# Designing a minibinder against a Planctomycetes aspartic protease

A protein surface that mixes nonpolar side chains, acidic groups and exposed backbone poses a chemical problem: a binder gains by covering the greasy parts, but must compensate each polar group it deprives of water. The target here, a clan AA aspartic protease from Planctomycetales, presents such a surface to a 67-residue minibinder. All structures and binding outcomes below come from a prediction model, not from measurement.

Target sequence: MIGYVDEKLRALVPIRIASPGSYSFQPCWAWVDTAFNGTVVLPRSIAESLQLPMESSADAVLADGTIVAMETFRCQIEWLGGTYETQIVTNEGEYPLLGTMLLSGKCLTIDCVSRNVSIR

Starting binder sequence: MSPVERAVLYYARRIARALNRGDKEEAERAYRAFRRIYNEEGDPRLFFLFVAEFDRHLAPGRPVFLI

This is the structural model for those sequences.
């Protein structure tokens, strides 16, 4: 077991986040999103508190099909013993979103009865 | 390959090609059509299939996030 299903039925897993070049990783819970094709989306508050450098811009295709331009930022993500330097975008959510790039090659189990989240 | 999987691959290519030529409205229409199929089927493997084909046909350039 690596995570849990919360009272709002969100599957939460632990990640750690740092600015590029930093060894100071901050733990947080991330919400698994199997319809997001990247690594993570960060709450803007977290990206600002870590002073993540802006890198470029990207197109974001939202769930309703609307395409918007968004600024990207660079960060380090620690996940399942691996560390990834990656581009991310931000939102106004409570938790980071964890996308399919970090789920590739994994068997993720979300058990809403036991409220356990596990990976193997 | 199933008819649903064929449709998913079709929309993935259609969206990528629309973005490659700057046709935002076409990309939006095609993504909405994919999302209807995806939501109706309830099979998360269809999103992975979609992304693989989409990435294969998207021209190099600005990142594109599906959120």
């Amino acid at each position: 077991m690596i995570g849990y299903v919360d009272e709002k039925l969100r599957a939460l897993v632990p990640i750690r986040i740092a600015s590029p070049g930093s060894y100071s990783f901050q733990p947080c819970w991330a919400w698994v999103d199997t319809a997001f094709n990247g690594t993570v989306v960060l709450p803007r508050s977290i990206a600002e508190s870590l002073q993540l450098p802006m890198e470029s811009s990207a197109d974001a295709v939202l769930a309703d099909g609307t395409i918007v331009a968004m600024e990207t930022f660079r960060c380090q993500i620690e996940w399942l013993g691996g560390t990834y330097e990656t581009q991310i975008v931000t939102n106004e959510g409570e938790y980071p979103l964890l996308g399919t790039m970090l789920l590739s090659g994994k068997c993720l189990t979300i058990d809403c009865v036991s409220r356990n989240v596990s990976i193997r | 390959m199933s008819p649903v999987e064929r449709a998913v691959l079709y929309y993935a290519r259609r969206i990528a090609r629309a973005l490659n030529r700057g046709d935002k409205e076409e990309a939006e229409r095609a993504y909405r059509a994919f999302r209807r199929i995806y939501n109706e089927e309830g099979d998360p493997r269809l999103f992975f299939l979609f992304v693989a084909e989409f990435d294969r046909h998207l021209a190099p350039g600005r990142p594109v996030f599906l959120i």

Each candidate makes one change to the template, the best design so far, and replaces it only if predicted to bind better.

## L66Q

What happens when Leu66, in the binder's C-terminal tail, becomes glutamine?

Result: The candidate is far less likely to bind, by the model. Leu66 rests against target Asn37 and Val61 while its backbone hydrogen-bonds to Asn37. With glutamine, the binder cannot be placed reliably, perhaps because a polar amide is costly to bury here. The starting design remains the template.

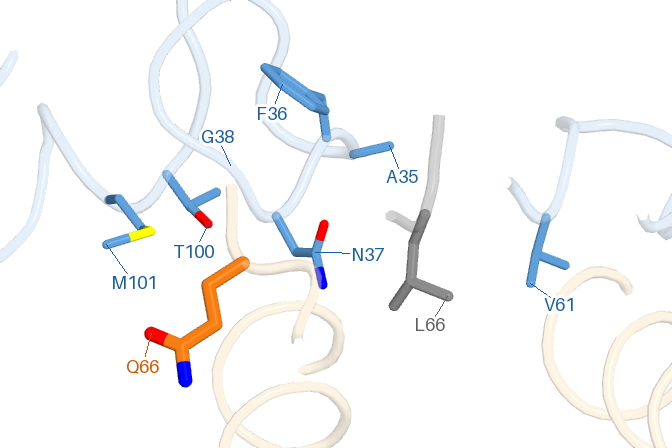
L66Q laid onto the earlier design's pose, with the old side chain gray, the new one orange, and target residues including Asn37 and Val61 blue. Only one of the repeated predictions is pictured each time, with dashes for its possible hydrogen bonds; a bond that most other predictions lack is treated as absent in the text.

## I67L

How does leucine compare with isoleucine at the binder's last position?

Result: Predicted binding is about the same, so isoleucine stays. Leucine keeps the contact with target Phe36 and the backbone bond to Val61, and also reaches Ala60 and Val89. Losses may offset these gains, including its backbone bond to target Ala63 and the backbone pairing of binder Leu66 with target Asn37.

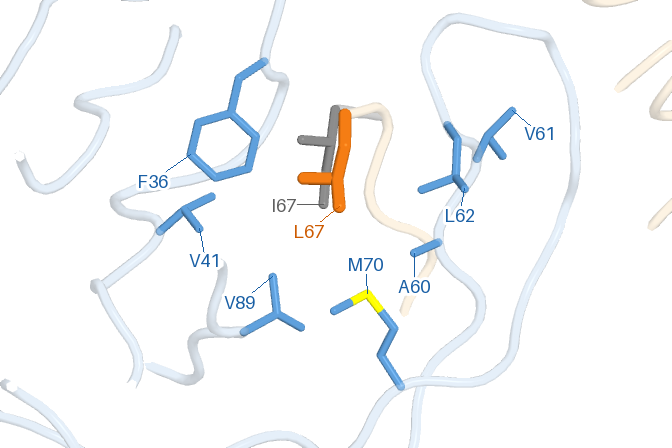
I67L with target Phe36, Ala60, Val61 and Val89.

## P63D

What does aspartate do in place of Pro63 in the binder's tail?

Result: The calculation has no real preference, and the template stands. Proline lies against target Ala58 and pairs its backbone with Asp59, whereas aspartate only grazes these residues and Gln87. Binder Phe65 gains contact with target Ala60, but binder Arg62 loses its hydrogen bond to target Ala58, possibly an even trade.

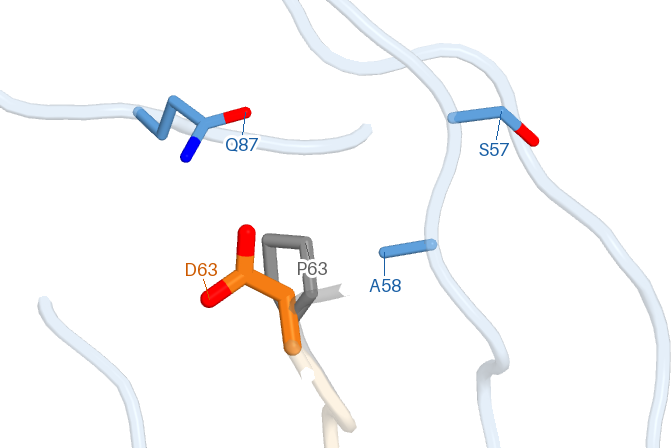
P63D beside target Ser57, Ala58 and Gln87.

## Y38I

What if Tyr38, in the binder's second helix, becomes isoleucine?

Result: The change is predicted to impair binding severely. Tyrosine only brushes target Thr34 and Ala35, yet its replacement leaves no dependable bound arrangement. Such light contacts do not explain the loss; the ring may help support the binder's own fold.

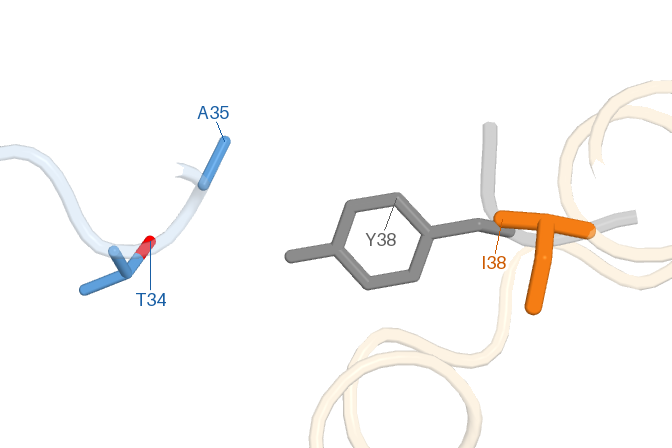
Y38I near target Thr34 and Ala35.

## F65M

How does methionine fare in place of the binder's tail residue Phe65?

Result: It is strongly disfavored by the calculation. Phenylalanine sits against target Gly38, Ala58 and Val89, and its backbone pairs with Asp59 and Val61 like an added strand. With methionine, the complex becomes uncertain. Both side chains are nonpolar, which suggests that the ring's shape and rigidity matter.

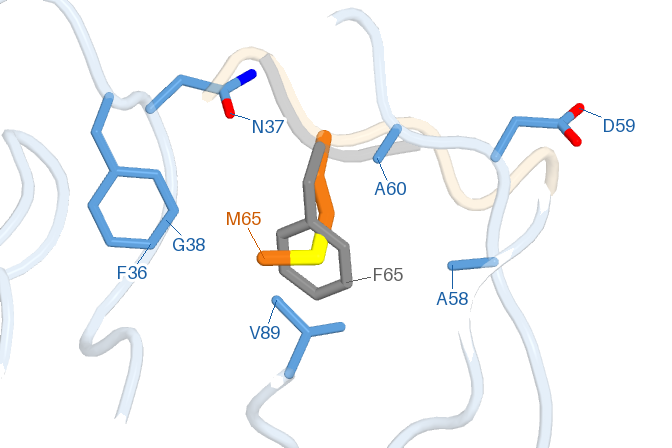
F65M among target Gly38, Ala58, Asp59 and Val89.

## F47R

What follows when Phe47, in the binder's third helix, becomes arginine?

Result: The predicted effect is large and negative. The ring covers target Thr34, Ala35, Phe36, Asn37 and Thr100, and the arginine candidate finds no convincing fit. This patch is uncharged, so arginine would probably shed water without gaining an acidic partner.

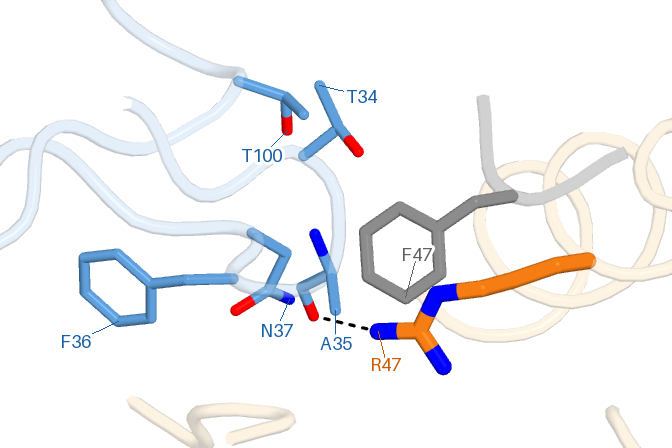
F47R with target Thr34, Ala35, Phe36, Asn37 and Thr100.

## I67Q

What if the binder ends in glutamine instead of isoleucine?

Result: This candidate is predicted to bind worse. Glutamine keeps the backbone bond to target Val61 and touches Leu62, but loses the Phe36 contact and the bond to Ala63. Leucine also loses that bond without an overall penalty, so the likelier cause is the missing nonpolar contact with target Phe36.

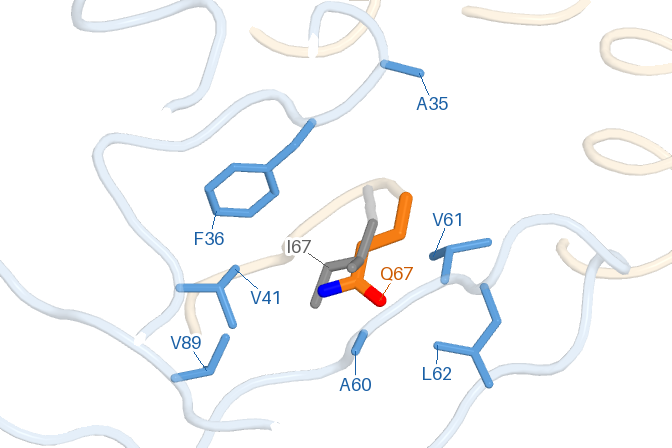
I67Q beside target Phe36, Val61 and Leu62.

## R35V

How does the design respond when Arg35, in its second helix, becomes valine?

Result: By the model, binding becomes much less likely. Arginine leans on target Ala63, and with valine the binder has no well-defined position. Valine is short, branches close to the backbone and suits helices poorly, so it may cost both reach and helix stability.

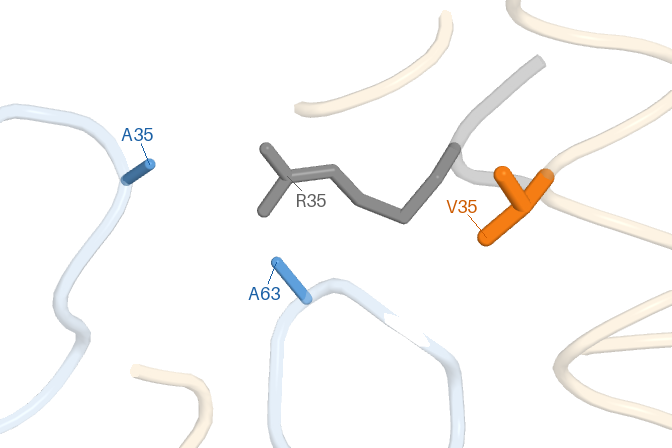
R35V near target Ala35 and Ala63.

## F47K

What does lysine do in place of binder Phe47?

Result: The candidate is predicted to bind far worse. Without the ring over target Thr34 to Asn37 and Thr100, no trustworthy complex emerges. Lysine and arginine both put a flexible, charged chain where a flat nonpolar face lies, which appears unsuited to this patch.

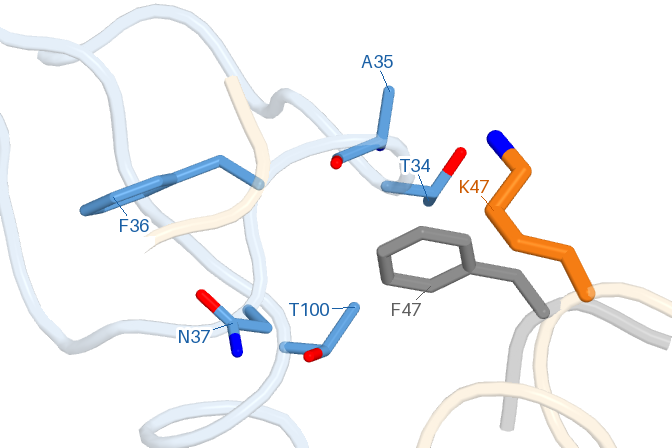
F47K with target Thr34, Phe36, Asn37 and Thr100.

## Y31W

What happens when Tyr31, in the binder's second helix, becomes tryptophan?

Result: The calculation heavily disfavors the change. Tyrosine contacts target Val61, while the tryptophan candidate cannot be positioned with any certainty. The larger double ring may crowd the stretch of target that also pairs with the binder's tail.

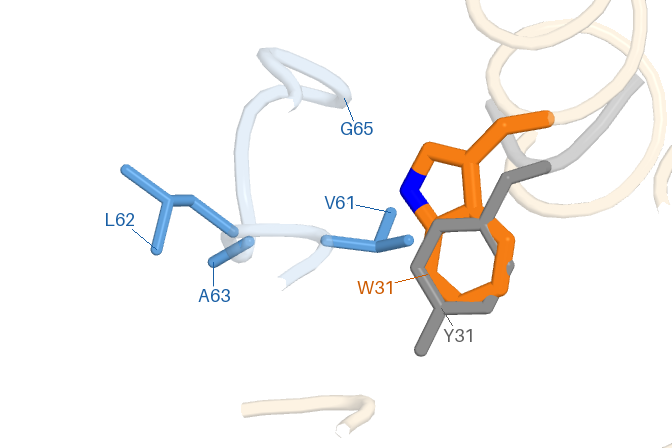
Y31W beside target Val61, Leu62, Ala63 and Gly65.

## K24Y

How does tyrosine compare with Lys24 in the binder's second helix?

Result: The predicted effect is roughly neutral, and lysine is retained. Lysine touches target Ile67 and hydrogen-bonds to its backbone; tyrosine bonds to target Asp59 instead. One polar interaction seems to stand in for the other.

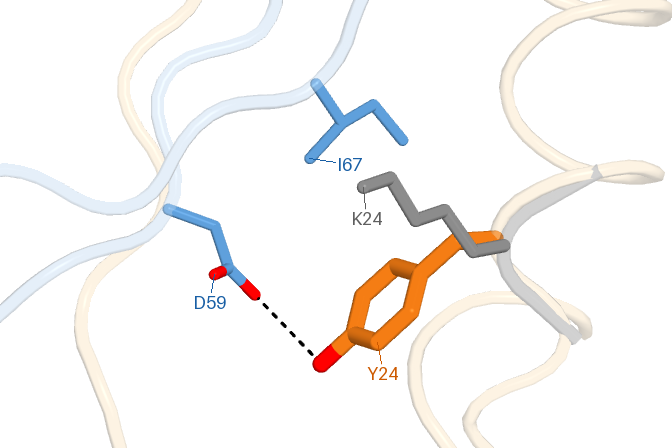
K24Y with target Asp59 and Ile67.

## V64H

What if histidine replaces Val64 in the binder's tail?

Result: Binding is predicted to be greatly impaired. Valine's backbone hydrogen-bonds to target Asn37, and with histidine the model cannot settle on a complex. Histidine has the same backbone, so that bond alone does not explain the outcome. A bulkier, more polar side chain might disturb the tail's shape.

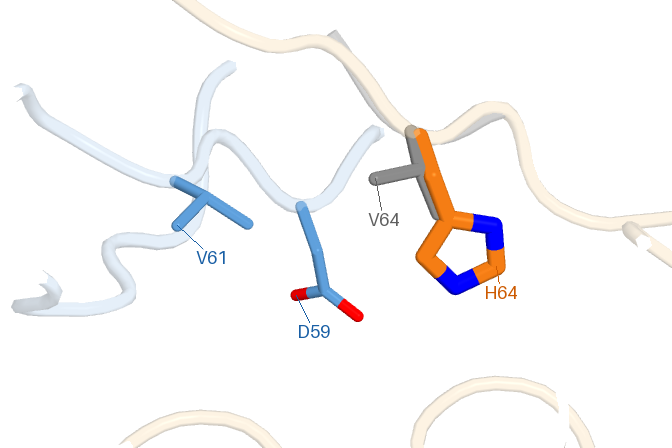
V64H near target Asp59 and Val61.

## R32M

What comes of exchanging Arg32, in the binder's second helix, for methionine?

Result: The candidate is less likely to bind, by the model. Arginine hydrogen-bonds to the backbone of target Asp64 and touches Gly65. Methionine's side chain cannot donate such a bond, which may be why the binder's placement becomes unreliable.

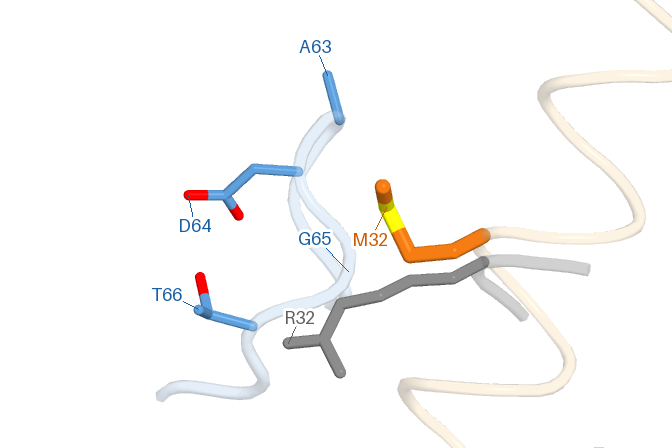
R32M beside target Asp64 and Gly65.

## L66V

How does valine fare in place of binder Leu66?

Result: The predicted effect is negative. Valine preserves the hydrogen bonds and contact with target Asn37 but no longer reaches Val61, and a new contact between binder Tyr31 and target Gly65 does not compensate. Together with L66Q, this suggests that the position needs both leucine's length and its nonpolar character.

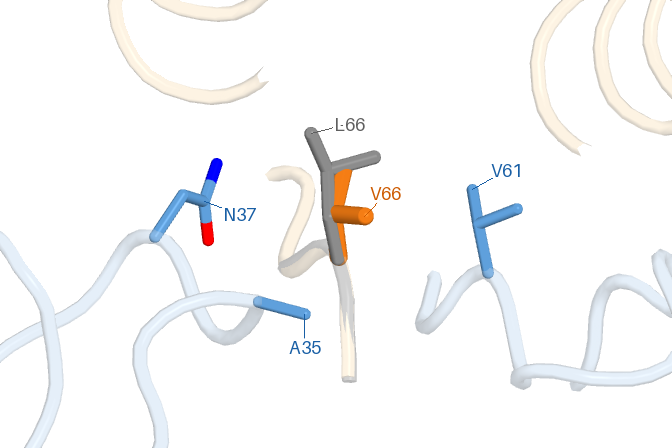
L66V with target Ala35, Asn37 and Val61.

## R35Y

What does tyrosine do in place of binder Arg35?

Result: It is predicted to impair binding. Arginine's contact with target Ala63 gives way to glancing approaches to Ala35 and Ala63. Since neither valine nor tyrosine matches arginine, a long, flexible side chain may fit best here.

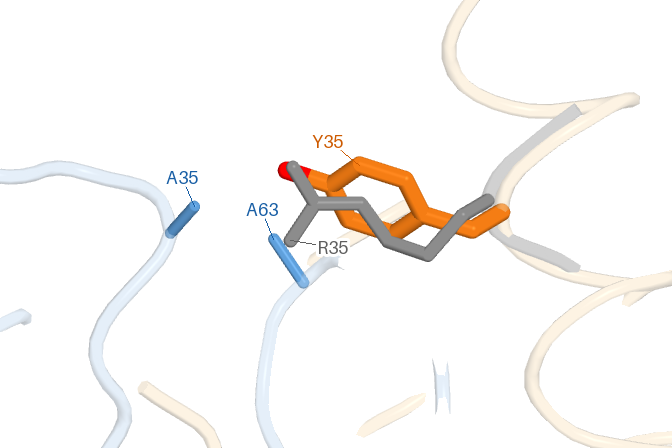
R35Y near target Ala35 and Ala63.

## P63Q

What if binder Pro63 becomes glutamine?

Result: The candidate is predicted to bind better and becomes the template. Like aspartate, glutamine gives up proline's backbone bond to target Asp59 and only skims Ala58, Asp59 and Gln87. Again binder Phe65 gains target Ala60, and binder Arg62 loses its bond to target Ala58. This time, binder Val64 also meets target Asp59. Removing proline may let the tail resettle, with neutral glutamine avoiding the repulsion that aspartate could feel near that acid.

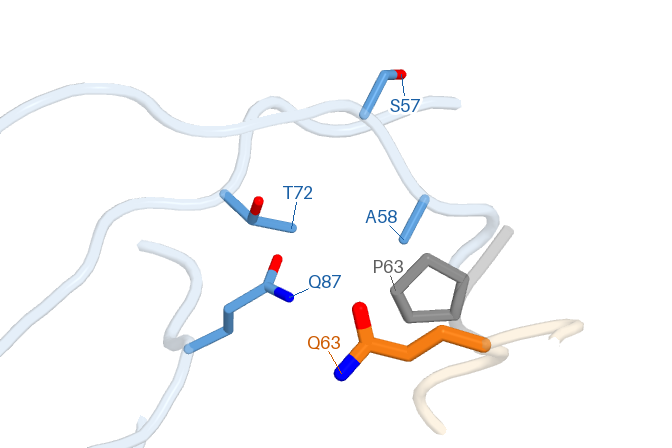
P63Q beside target Ser57, Ala58, Thr72 and Gln87.

## E28R

With P63Q in place, what happens when Glu28 in the binder's second helix becomes arginine?

Result: The charge reversal is favored by the calculation and is carried forward. Glutamate touches target Gly65, Thr66 and Ile67 and bonds to the backbone of the last; arginine keeps only Gly65. The neighbors shift too: binder Tyr31 reaches target Ala63, binder Arg32 moves its contact from target Gly65 to Asp64, and binder Tyr38 bonds to the backbone of target Thr34. Binder Lys24 loses its bond to target Ile67. The benefit may come from this reseating, or from positive charge near target Asp64.

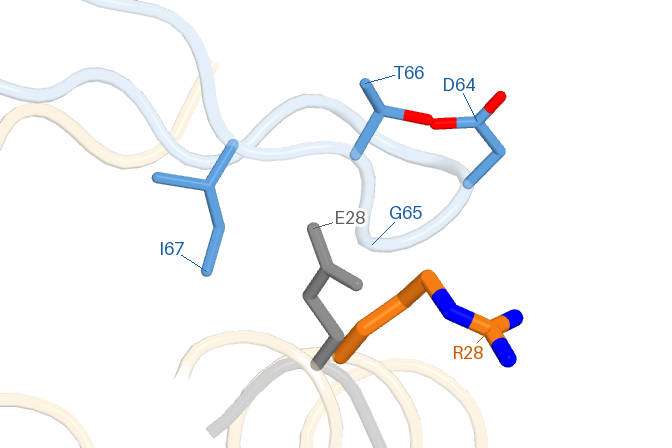
E28R with target Asp64, Gly65, Thr66 and Ile67.

## I67F

On the template carrying P63Q and E28R, how does phenylalanine compare with binder Ile67?

Result: The change is predicted to improve binding and joins the template. Isoleucine by now touches target Phe36 and Val41. Phenylalanine keeps both, adds Ala60 and Leu62, and preserves the backbone bonds to Val61 and Ala63, so it probably fills this nonpolar hollow more completely. Binder Tyr31, Tyr38 and Phe65 gain contacts with target Leu62, Ala35 and Phe36 respectively, while binder Tyr38 and Pro44 lose interactions with target Thr34.

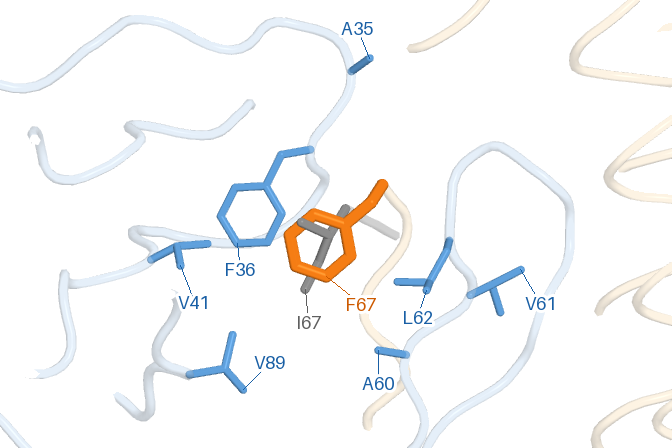
I67F among target Phe36, Val41, Ala60 and Leu62.

## R17E

What follows when Arg17, in the binder's first helix, becomes glutamate?

Result: The candidate is about as likely to bind, by the model, and the change is not kept. Neither residue makes lasting contact with the target, which plausibly explains why the charge matters so little.

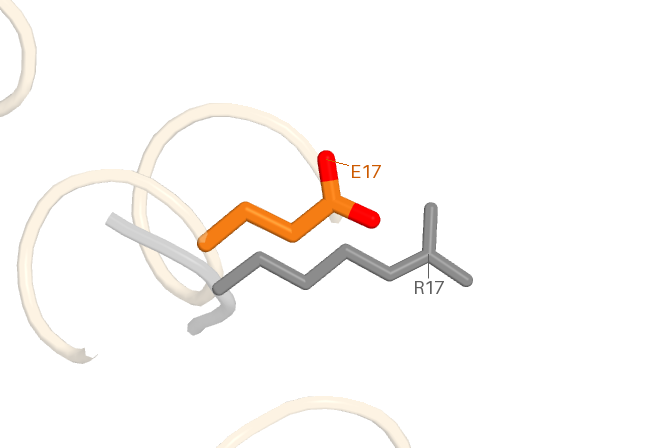
R17E, with no target residue close enough to be drawn.

## The resulting design

The best design combines P63Q, E28R and I67F. It is predicted to bind far better than the starting design, and its interface is modelled with confidence.

Final binder sequence: MSPVERAVLYYARRIARALNRGDKEEARRAYRAFRRIYNEEGDPRLFFLFVAEFDRHLAPGRQVFLF

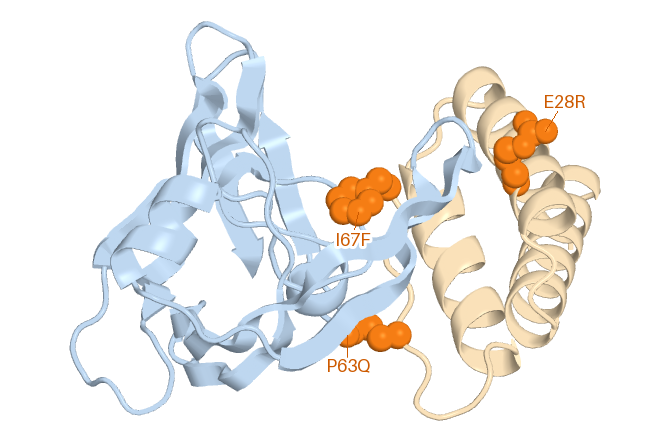
The whole final complex, with the target pale blue, the binder pale orange and the side chains changed by P63Q, E28R and I67F as orange spheres.

## What this target wants from a binder

The predictions favor a tail whose backbone pairs with target Asn37, Asp59, Val61 and Ala63 while its side chains cover the nonpolar surface nearby. On the binder, that means valine at 64, phenylalanine at 65 and 67, and leucine at 66, preceded by glutamine in preference to proline or aspartate at 63.

In the binder's helices, the predictions favor Phe47 over the patch around target Phe36 and Thr100, tyrosines at 31 and 38, and arginines at 28, 32 and 35 facing the target's turn from Ala63 to Gly65. Binder positions 17 and 24 each tolerate the one alternative tried.

The calculations argue against positive charge at binder position 47, glutamine at 66 or 67, histidine at 64, and losing the hydrogen-bond donor at 32. Shape appears to matter alongside polarity: methionine at 65, valine at 66 and tryptophan at 31 all retain the broad chemistry of the original residue, yet all are predicted to impair binding.